# A nanobody meets the acidic face of a PepSY protein

One glutamate on a strand of our target, a PepSY domain-containing protein from Methyloceanibacter, meets all three binding loops' neighborhood of charged residues: it sits in an acidic patch and touches a histidine, a lysine and a valine of the starting nanobody. Every gain or loss of binding described here comes from computation rather than measurement, as does every structure.

The target: MRILITAFALMFAMTTASFATDEALTEEQVEGVQTAIKAMGCTVEDTDIEMEKSGYEAEDVVCEDDVQYDVYLDKDFKVTNKVKED

The starting nanobody: QVQLQESGGGTVQPGGSLKLSCSAAPEPGYIIHKMGWFRQAPGQEREFVAGIKWKNGKTYYADSVKGRFTISRDNAMNAVYLQMNSVKAEDTAVYYCAATLINLALRRVLQGPYWGQGTQVTVSS

Folding the sequences together gives this model.
Amino acid sequence: MRILITAFALMFAMTTASFATDEALTEEQVEGVQTAIKAMGCTVEDTDIEMEKSGYEAEDVVCEDDVQYDVYLDKDFKVTNKVKED
Amino acid sequence: QVQLQESGGGTVQPGGSLKLSCSAAPEPGYIIHKMGWFRQAPGQEREFVAGIKWKNGKTYYADSVKGRFTISRDNAMNAVYLQMNSVKAEDTAVYYCAATLINLALRRVLQGPYWGQGTQVTVSS
């Protein structure tokens, strides 16, 4: 019952349209996530941004406390969850 | 952009062990971002089992398999393995290898993963 969220990136692809599989995230998608992460006072690598069923996941997000987080966003780039990594 | 080749499925008794393998052959210009395993039982949606992030080797497990299954990899062969121990009837499913890629020129993750054709695991009592 616990955390299925960390698996969402891989599960997302089962339900996506075939055309999207071979396409990289667009510059607009990456920039949308980057803008939201910067607004949190945090940073993330472009290659740690991925698409998932509900929107996006930013992994290994680093904030001021030097702690890494997994951050989830909806398709409008609004942060929906922030989970501390161990 | 990648071919996935699965093997190792079969029939196993409850409490027994089985090892699944999956090799990846990415096309030039792409590298593996994540690889892992999903499973689908009849009448159920495909569910995550275990995965590895290629950059740092970090492993992830569904709660239902923690302590019983171990995922591992061989970087040189672009392969991932699922060691299934203490198997239960509930583990009966088609197991699918999955991989996500990074486009090296763009340095961006591809939008969806690639799937293998699946390998049947049957736990018979």

Numbering runs sequentially along each chain, without an antibody scheme. That glutamate is target E50. The binder's CDR1 and CDR2 loops face it and its acidic neighbors D48, E59 and D60, while CDR3 follows the target loop from T21 to T26. Changes are always in the binder, and the residues they touch belong to the target. Each candidate is built on the current lead, initially the starting design, and compared with it.

## CDR3 along the target loop

The first candidate changes I to V at position 102 and L to P at position 110. I102 rests on T47, and L110 lies along D22, E23 and A24. The predicted change in binding is a large decrease, with no reliable placement of the nanobody. Proline may distort the backbone beside V109 and Q111, which both hydrogen-bond to the target's main chain.

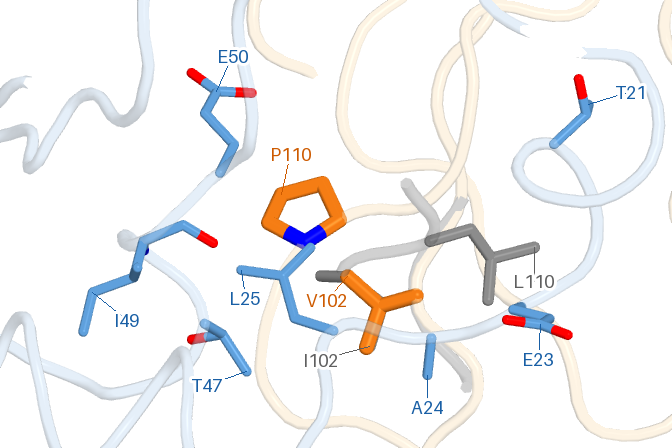
L110P and I102V laid onto the earlier pose near target E23, A24 and T47, with old side chains gray, new ones orange and target residues blue. Here and below, any dashes link polar atoms that lie close in one sampled model; the description keeps to bonds found in a majority of the models.

Next come Y to L at position 60, G to I at 112 and Y to F at 114. Y60 grazes T6, G112 grazes A20 and T21, and Y114 touches T21 and hydrogen-bonds to D22. Together, the changes leave predicted affinity about the same. None of the new residues holds a steady contact, but binder K58 gains salt bridges to target D60 and E85, perhaps compensating. The lead stays.

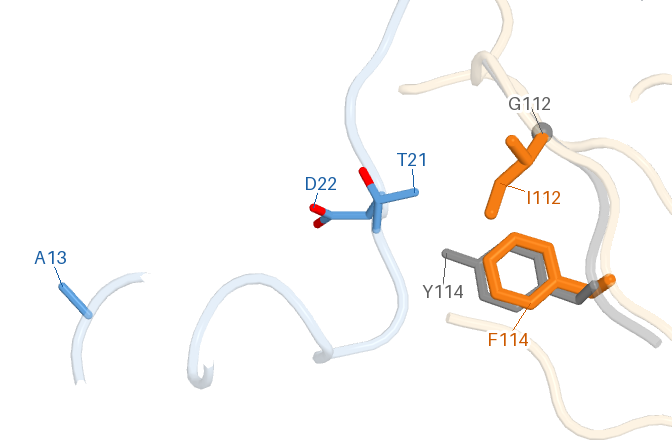
Y114F and G112I near target T21 and D22.

Another candidate changes R to W at position 107, R to F at 108 and V to I at 109. R107 brushes D46 and T47, and R108 lies against T26, E27 and V30. V109 pairs backbones with L25 and touches T47 and E50. Our model suggests this trio greatly hinders recognition, and no dependable pose emerges. Putting aromatic rings in place of positive charges may suit this acidic surface poorly.

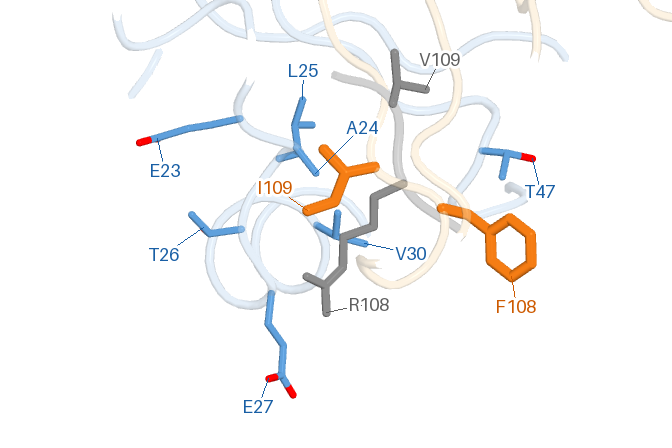
R108F and V109I laid onto the earlier pose near target L25, E27 and T47.

Now take R to D at position 108, over T26, E27 and V30, with G to L at 112, beside A20 and T21. This sequence is predicted to bind far more loosely, and its placement is uncertain. Since bulky isoleucine was tolerated at 112, suspicion falls on the aspartate, which could repel E27.

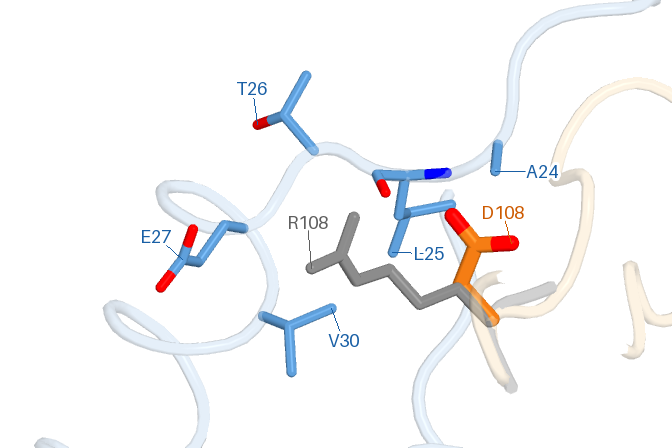
R108D laid onto the earlier pose near target T26, E27 and V30.

## Around the target's D46 and T47

The next pair is I to F at position 52, which has no steady contact, and R to N at 107, which skims D46 and T47. The variant is predicted to bind better and becomes the current lead. Neither position gains contacts, but binder K55 forms a salt bridge with E45 and binder K58 with E85. The benefit may be indirect, through the seating of CDR2.

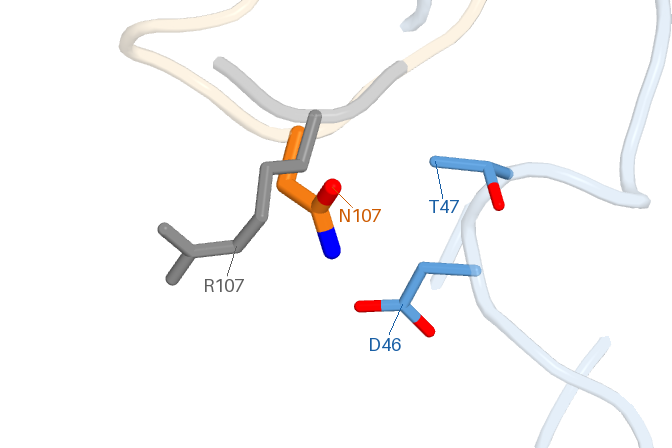
R107N beside target D46 and T47.

We then change A to P at position 99 and V to A at 109. A99 grazes F12 on a target helix, while V109 pairs with L25 and rests on T47. We expect weaker binding than the lead's. A109 keeps the backbone bond but loses T47. P99 has no steady contact, and binder K34, A98 and T100 lose F12. Either thinner packing or a proline-altered loop could be responsible.

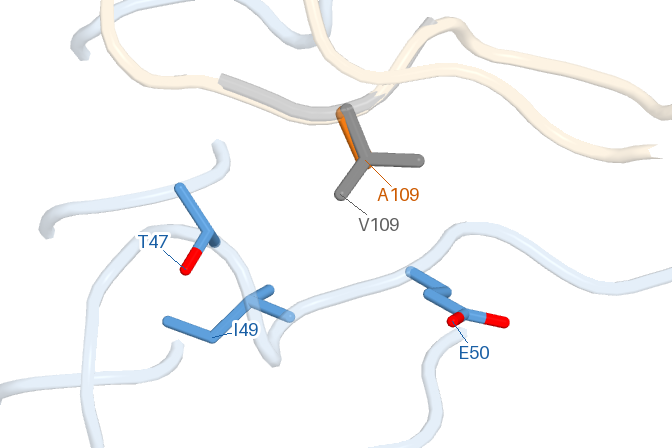
V109A near target T47, I49 and E50.

## The target's loop and neighboring helices

This candidate changes Y to F at position 60, R to M at 108 and Y to L at 114. Y60 has no steady partner here, and Y114 hydrogen-bonds to D22. R108 now bonds to the L25 backbone as well as touching T26, E27 and V30. Computed binding falls sharply, without a trustworthy pose. Methionine has length but lacks arginine's charge and hydrogen-bond donors, one plausible cause.

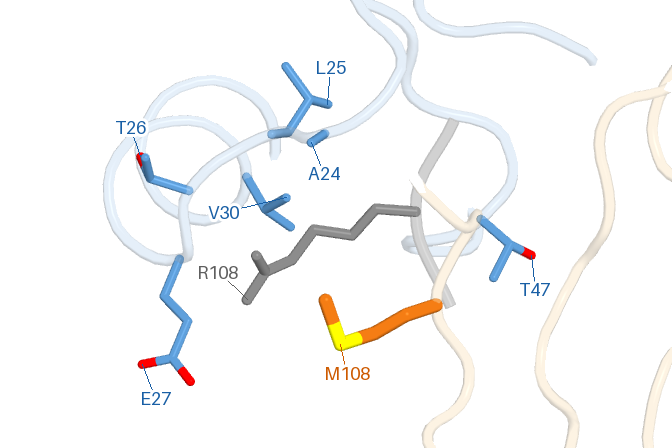
R108M near target L25, T26, E27 and V30.

Consider V to N at position 109, against L25 and T47, and L to I at 110, along D22 to A24. These changes lower predicted affinity a great deal and leave the pose unresolved. Asparagine puts a polar group at a packing position, while isoleucine branches close to the backbone. Either might upset the pairing of the loops.

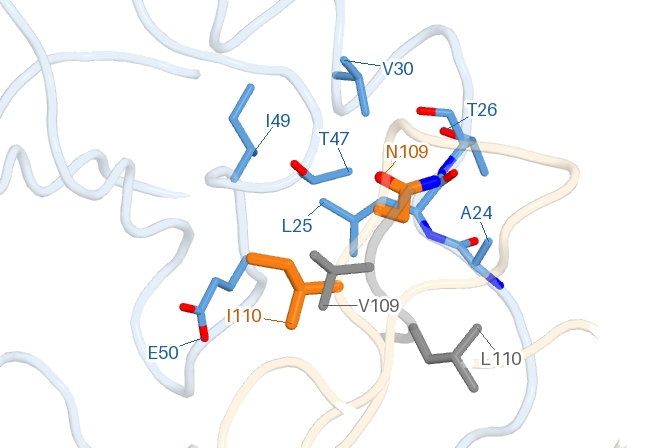
L110I and V109N laid onto the earlier pose near target A24, L25 and T47.

Next are A to M at position 98, T to S at 100 and L to R at 110. The first two sit against F12, and L110 covers D22 to A24. The model suggests much poorer recognition and offers no convincing pose. Acidic neighbors do not guarantee success for an arginine, though disturbed packing at F12 could equally be the trouble.

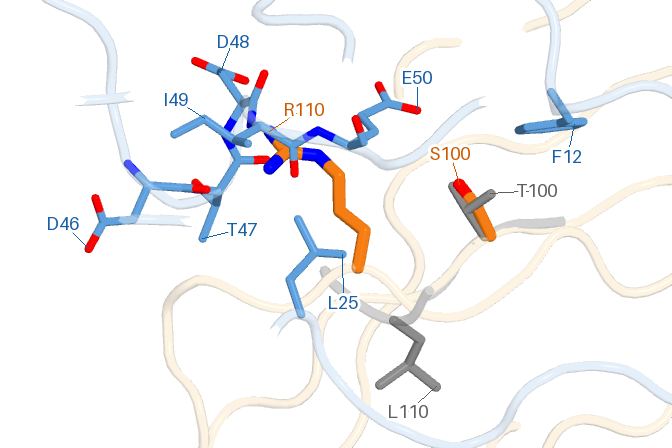
L110R and T100S laid onto the earlier pose, with target F12, L25 and T47.

Another set is Y to Q at position 60, L to M at 110 and G to R at 112. Y60 lacks a steady contact, L110 covers D22 to A24, and G112 just reaches T21. The sequence is predicted to bind more tightly and takes over as the lead. Q60 touches T6, and M110 keeps leucine's contacts. R112 lies across A20 and T21 and forms a salt bridge with D22, while binder Q111 gains a hydrogen bond to T21. The new charge pair is an attractive explanation, but the three changes arrive together.

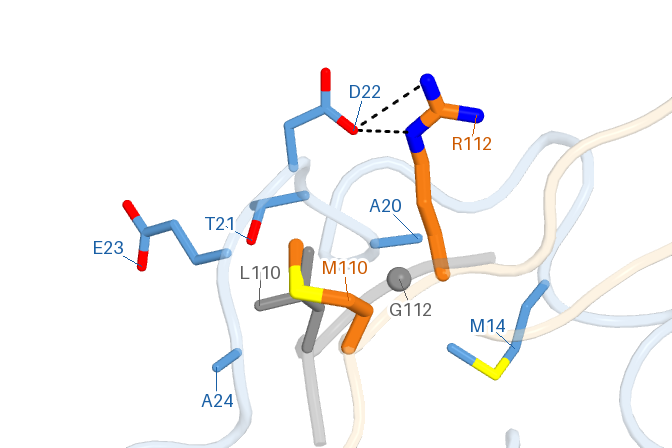
L110M and G112R along target A20 to A24.

From there we try N to R at position 107, R to T at 112 and P to I at 113. N107 skims D46 and T47, R112 pairs with D22, and P113 rests on M11 and M14. This variant is modelled to bind far worse. R107 and I113 keep their predecessors' contacts. T112 hydrogen-bonds to D22 and the T21 backbone, but the salt bridge is gone. Binder Q111 also loses its T21 bond and binder W115 loses F12, suggesting that the effect spreads along the loop.

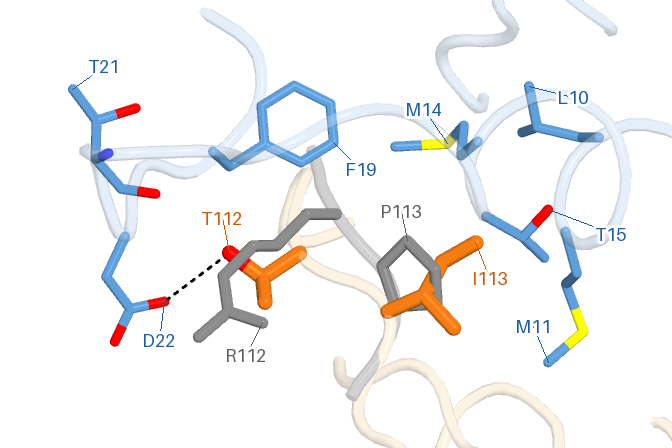
R112T and P113I near target M11, M14, T21 and D22.

Now R to L at position 108 accompanies Q to M at 111. R108 spans L25, T26, E27 and V30. Q111 hydrogen-bonds to T21 and the backbones of E23 and A24, and also touches L25 and M51. Binding is expected to be much weaker. L108 touches only V30 and D46. M111 retains its packing and the E23 backbone pairing but loses the other hydrogen bonds. Hydrophobic bulk seems a poor substitute for these polar groups.

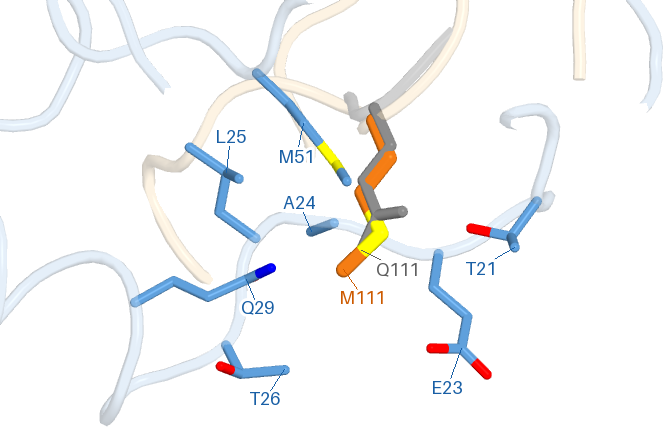
Q111M among target T21, E23, A24, L25 and M51.

The following candidate changes N to R at position 107, by D46 and T47; M to L at 110, along D22 to A24; and P to A at 113, on M11 and M14. The result is a large predicted decrease in binding. R107 still makes only glancing contact, L110 misses E23, A113 loses both methionines, and binder Q111 loses its T21 bond. Earlier leads carried R107 and L110, so the missing proline is a reasonable suspect, though an unproven one.

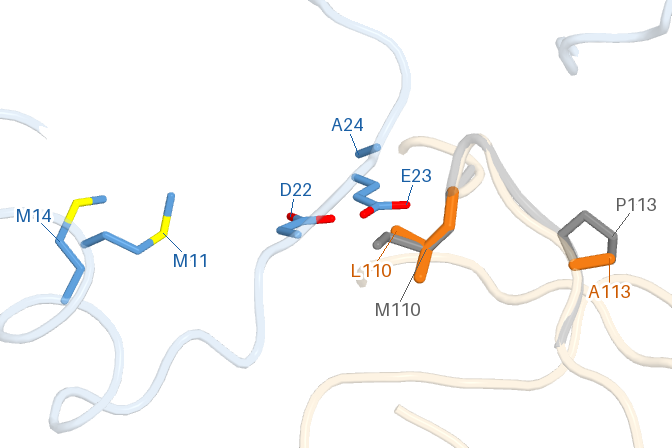
M110L and P113A near target M11, M14 and D22 to A24.

## The target's acidic patches

Here we change K to R at position 55, which forms salt bridges with E45 and D48, and V to L at 109, against L25 and T47. The pair lowers predicted affinity. R55 keeps only D48. L109 adds contact with E50, but binder H33 loses its hydrogen bond there and binder F48 loses A9. The longer leucine may crowd the E50 region.

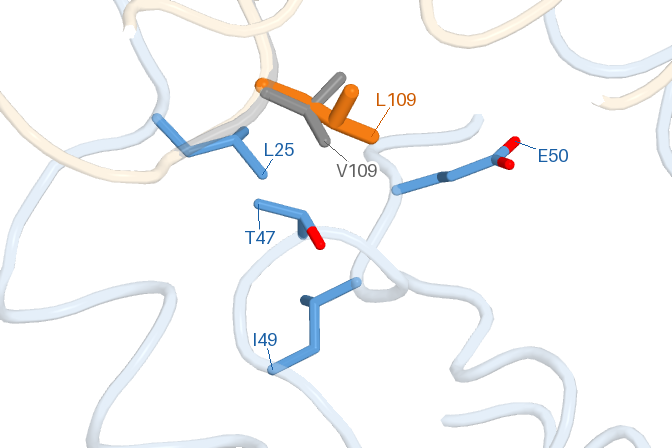
V109L near target L25, T47 and E50.

Next, N to D at position 107, near D46 and T47, joins R to K at 112, which pairs with D22. Our model suggests this hinders recognition. D107 remains peripheral, though it puts negative charge near D46. K112 touches T21 and D22 but loses A20 and the salt bridge, so arginine's reach and shape may matter alongside its charge.

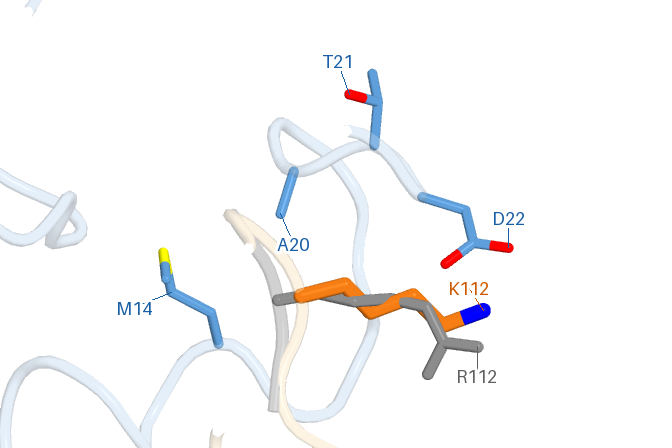
R112K near target A20, T21 and D22.

We also try K to Y at position 55, the partner of E45 and D48, with V to F at 109, against L25 and T47. This sequence is predicted to bind far more loosely, with no credible pose. Tyrosine cannot replace the salt bridges, and phenylalanine may be too large for valine's space.

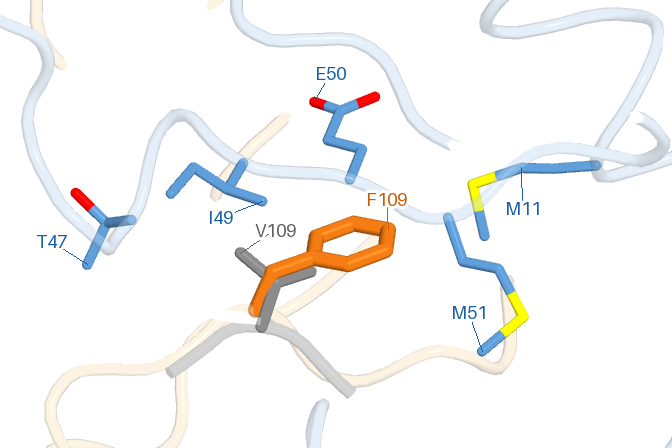
V109F near target T47, I49, E50 and M51.

## Around the target's F8 and E50

This candidate changes G to Q at position 36, which grazes F8, and Q to D at 111, with its hydrogen bonds to T21, E23 and A24. The variant is predicted to bind worse. The pose shifts, Q36 finds no steady partner, and D111 keeps only E23 and M51. Binder K34 and F48 lose F8, and binder F38 loses F12. A short, negative side chain probably suits the acidic loop poorly, though added bulk at 36 could also displace the helix.

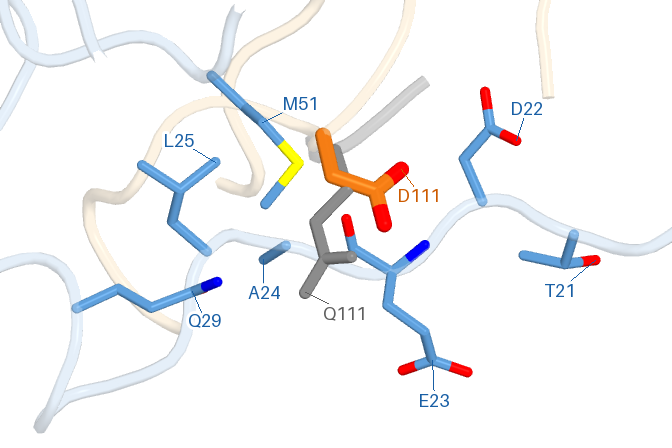
Q111D near target T21 to L25 and M51.

Then come H to Q at position 33 and K to L at 34. H33 hydrogen-bonds to E50, while K34 rests on F8 and forms salt bridges with E50 and E59. We expect weaker binding than the lead's. Q33 keeps an E50 bond and adds one to the T47 backbone, but L34 only brushes its surroundings, and binder W115 loses T15. The lost salt bridges are the likeliest cause.

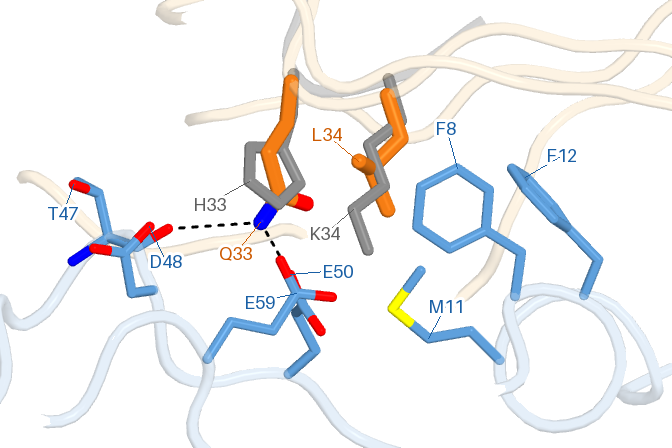
K34L and H33Q near target F8, T47, E50 and E59.

## The whole interface

The best design carries I to F at position 52, Y to Q at 60, R to N at 107, L to M at 110 and G to R at 112. It is predicted to bind far better than the start, with a confidently modelled interface.

Its sequence: QVQLQESGGGTVQPGGSLKLSCSAAPEPGYIIHKMGWFRQAPGQEREFVAGFKWKNGKTQYADSVKGRFTISRDNAMNAVYLQMNSVKAEDTAVYYCAATLINLALNRVMQRPYWGQGTQVTVSS

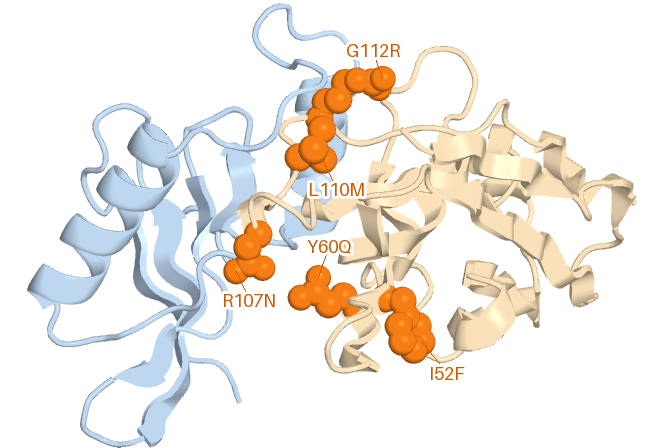
The final complex, with the target pale blue, the binder pale orange and side chains that differ from the start as orange spheres.

Because the changes came in groups, individual preferences remain inferences. The predictions favor lysines at binder positions 34, 53, 55 and 58, facing the target's E45, D48, E50, E59, D60 and E85, with a hydrogen-bonding residue at 33. Binder F38, F48, P113 and W115 supply nonpolar cover for the target's helical stretch from F8 to T15.

Along the target loop, the favored binder residues are arginine at 108 for L25 to V30, compact valine at 109 against T47, flexible methionine at 110, hydrogen-bonding glutamine at 111 and arginine at 112 for D22. Positions 109 and 111 also supply the backbone pairing. The predictions argue against acidic residues facing this loop, hydrophobic replacements for the charged and polar anchors, resizing position 109, and proline at 110.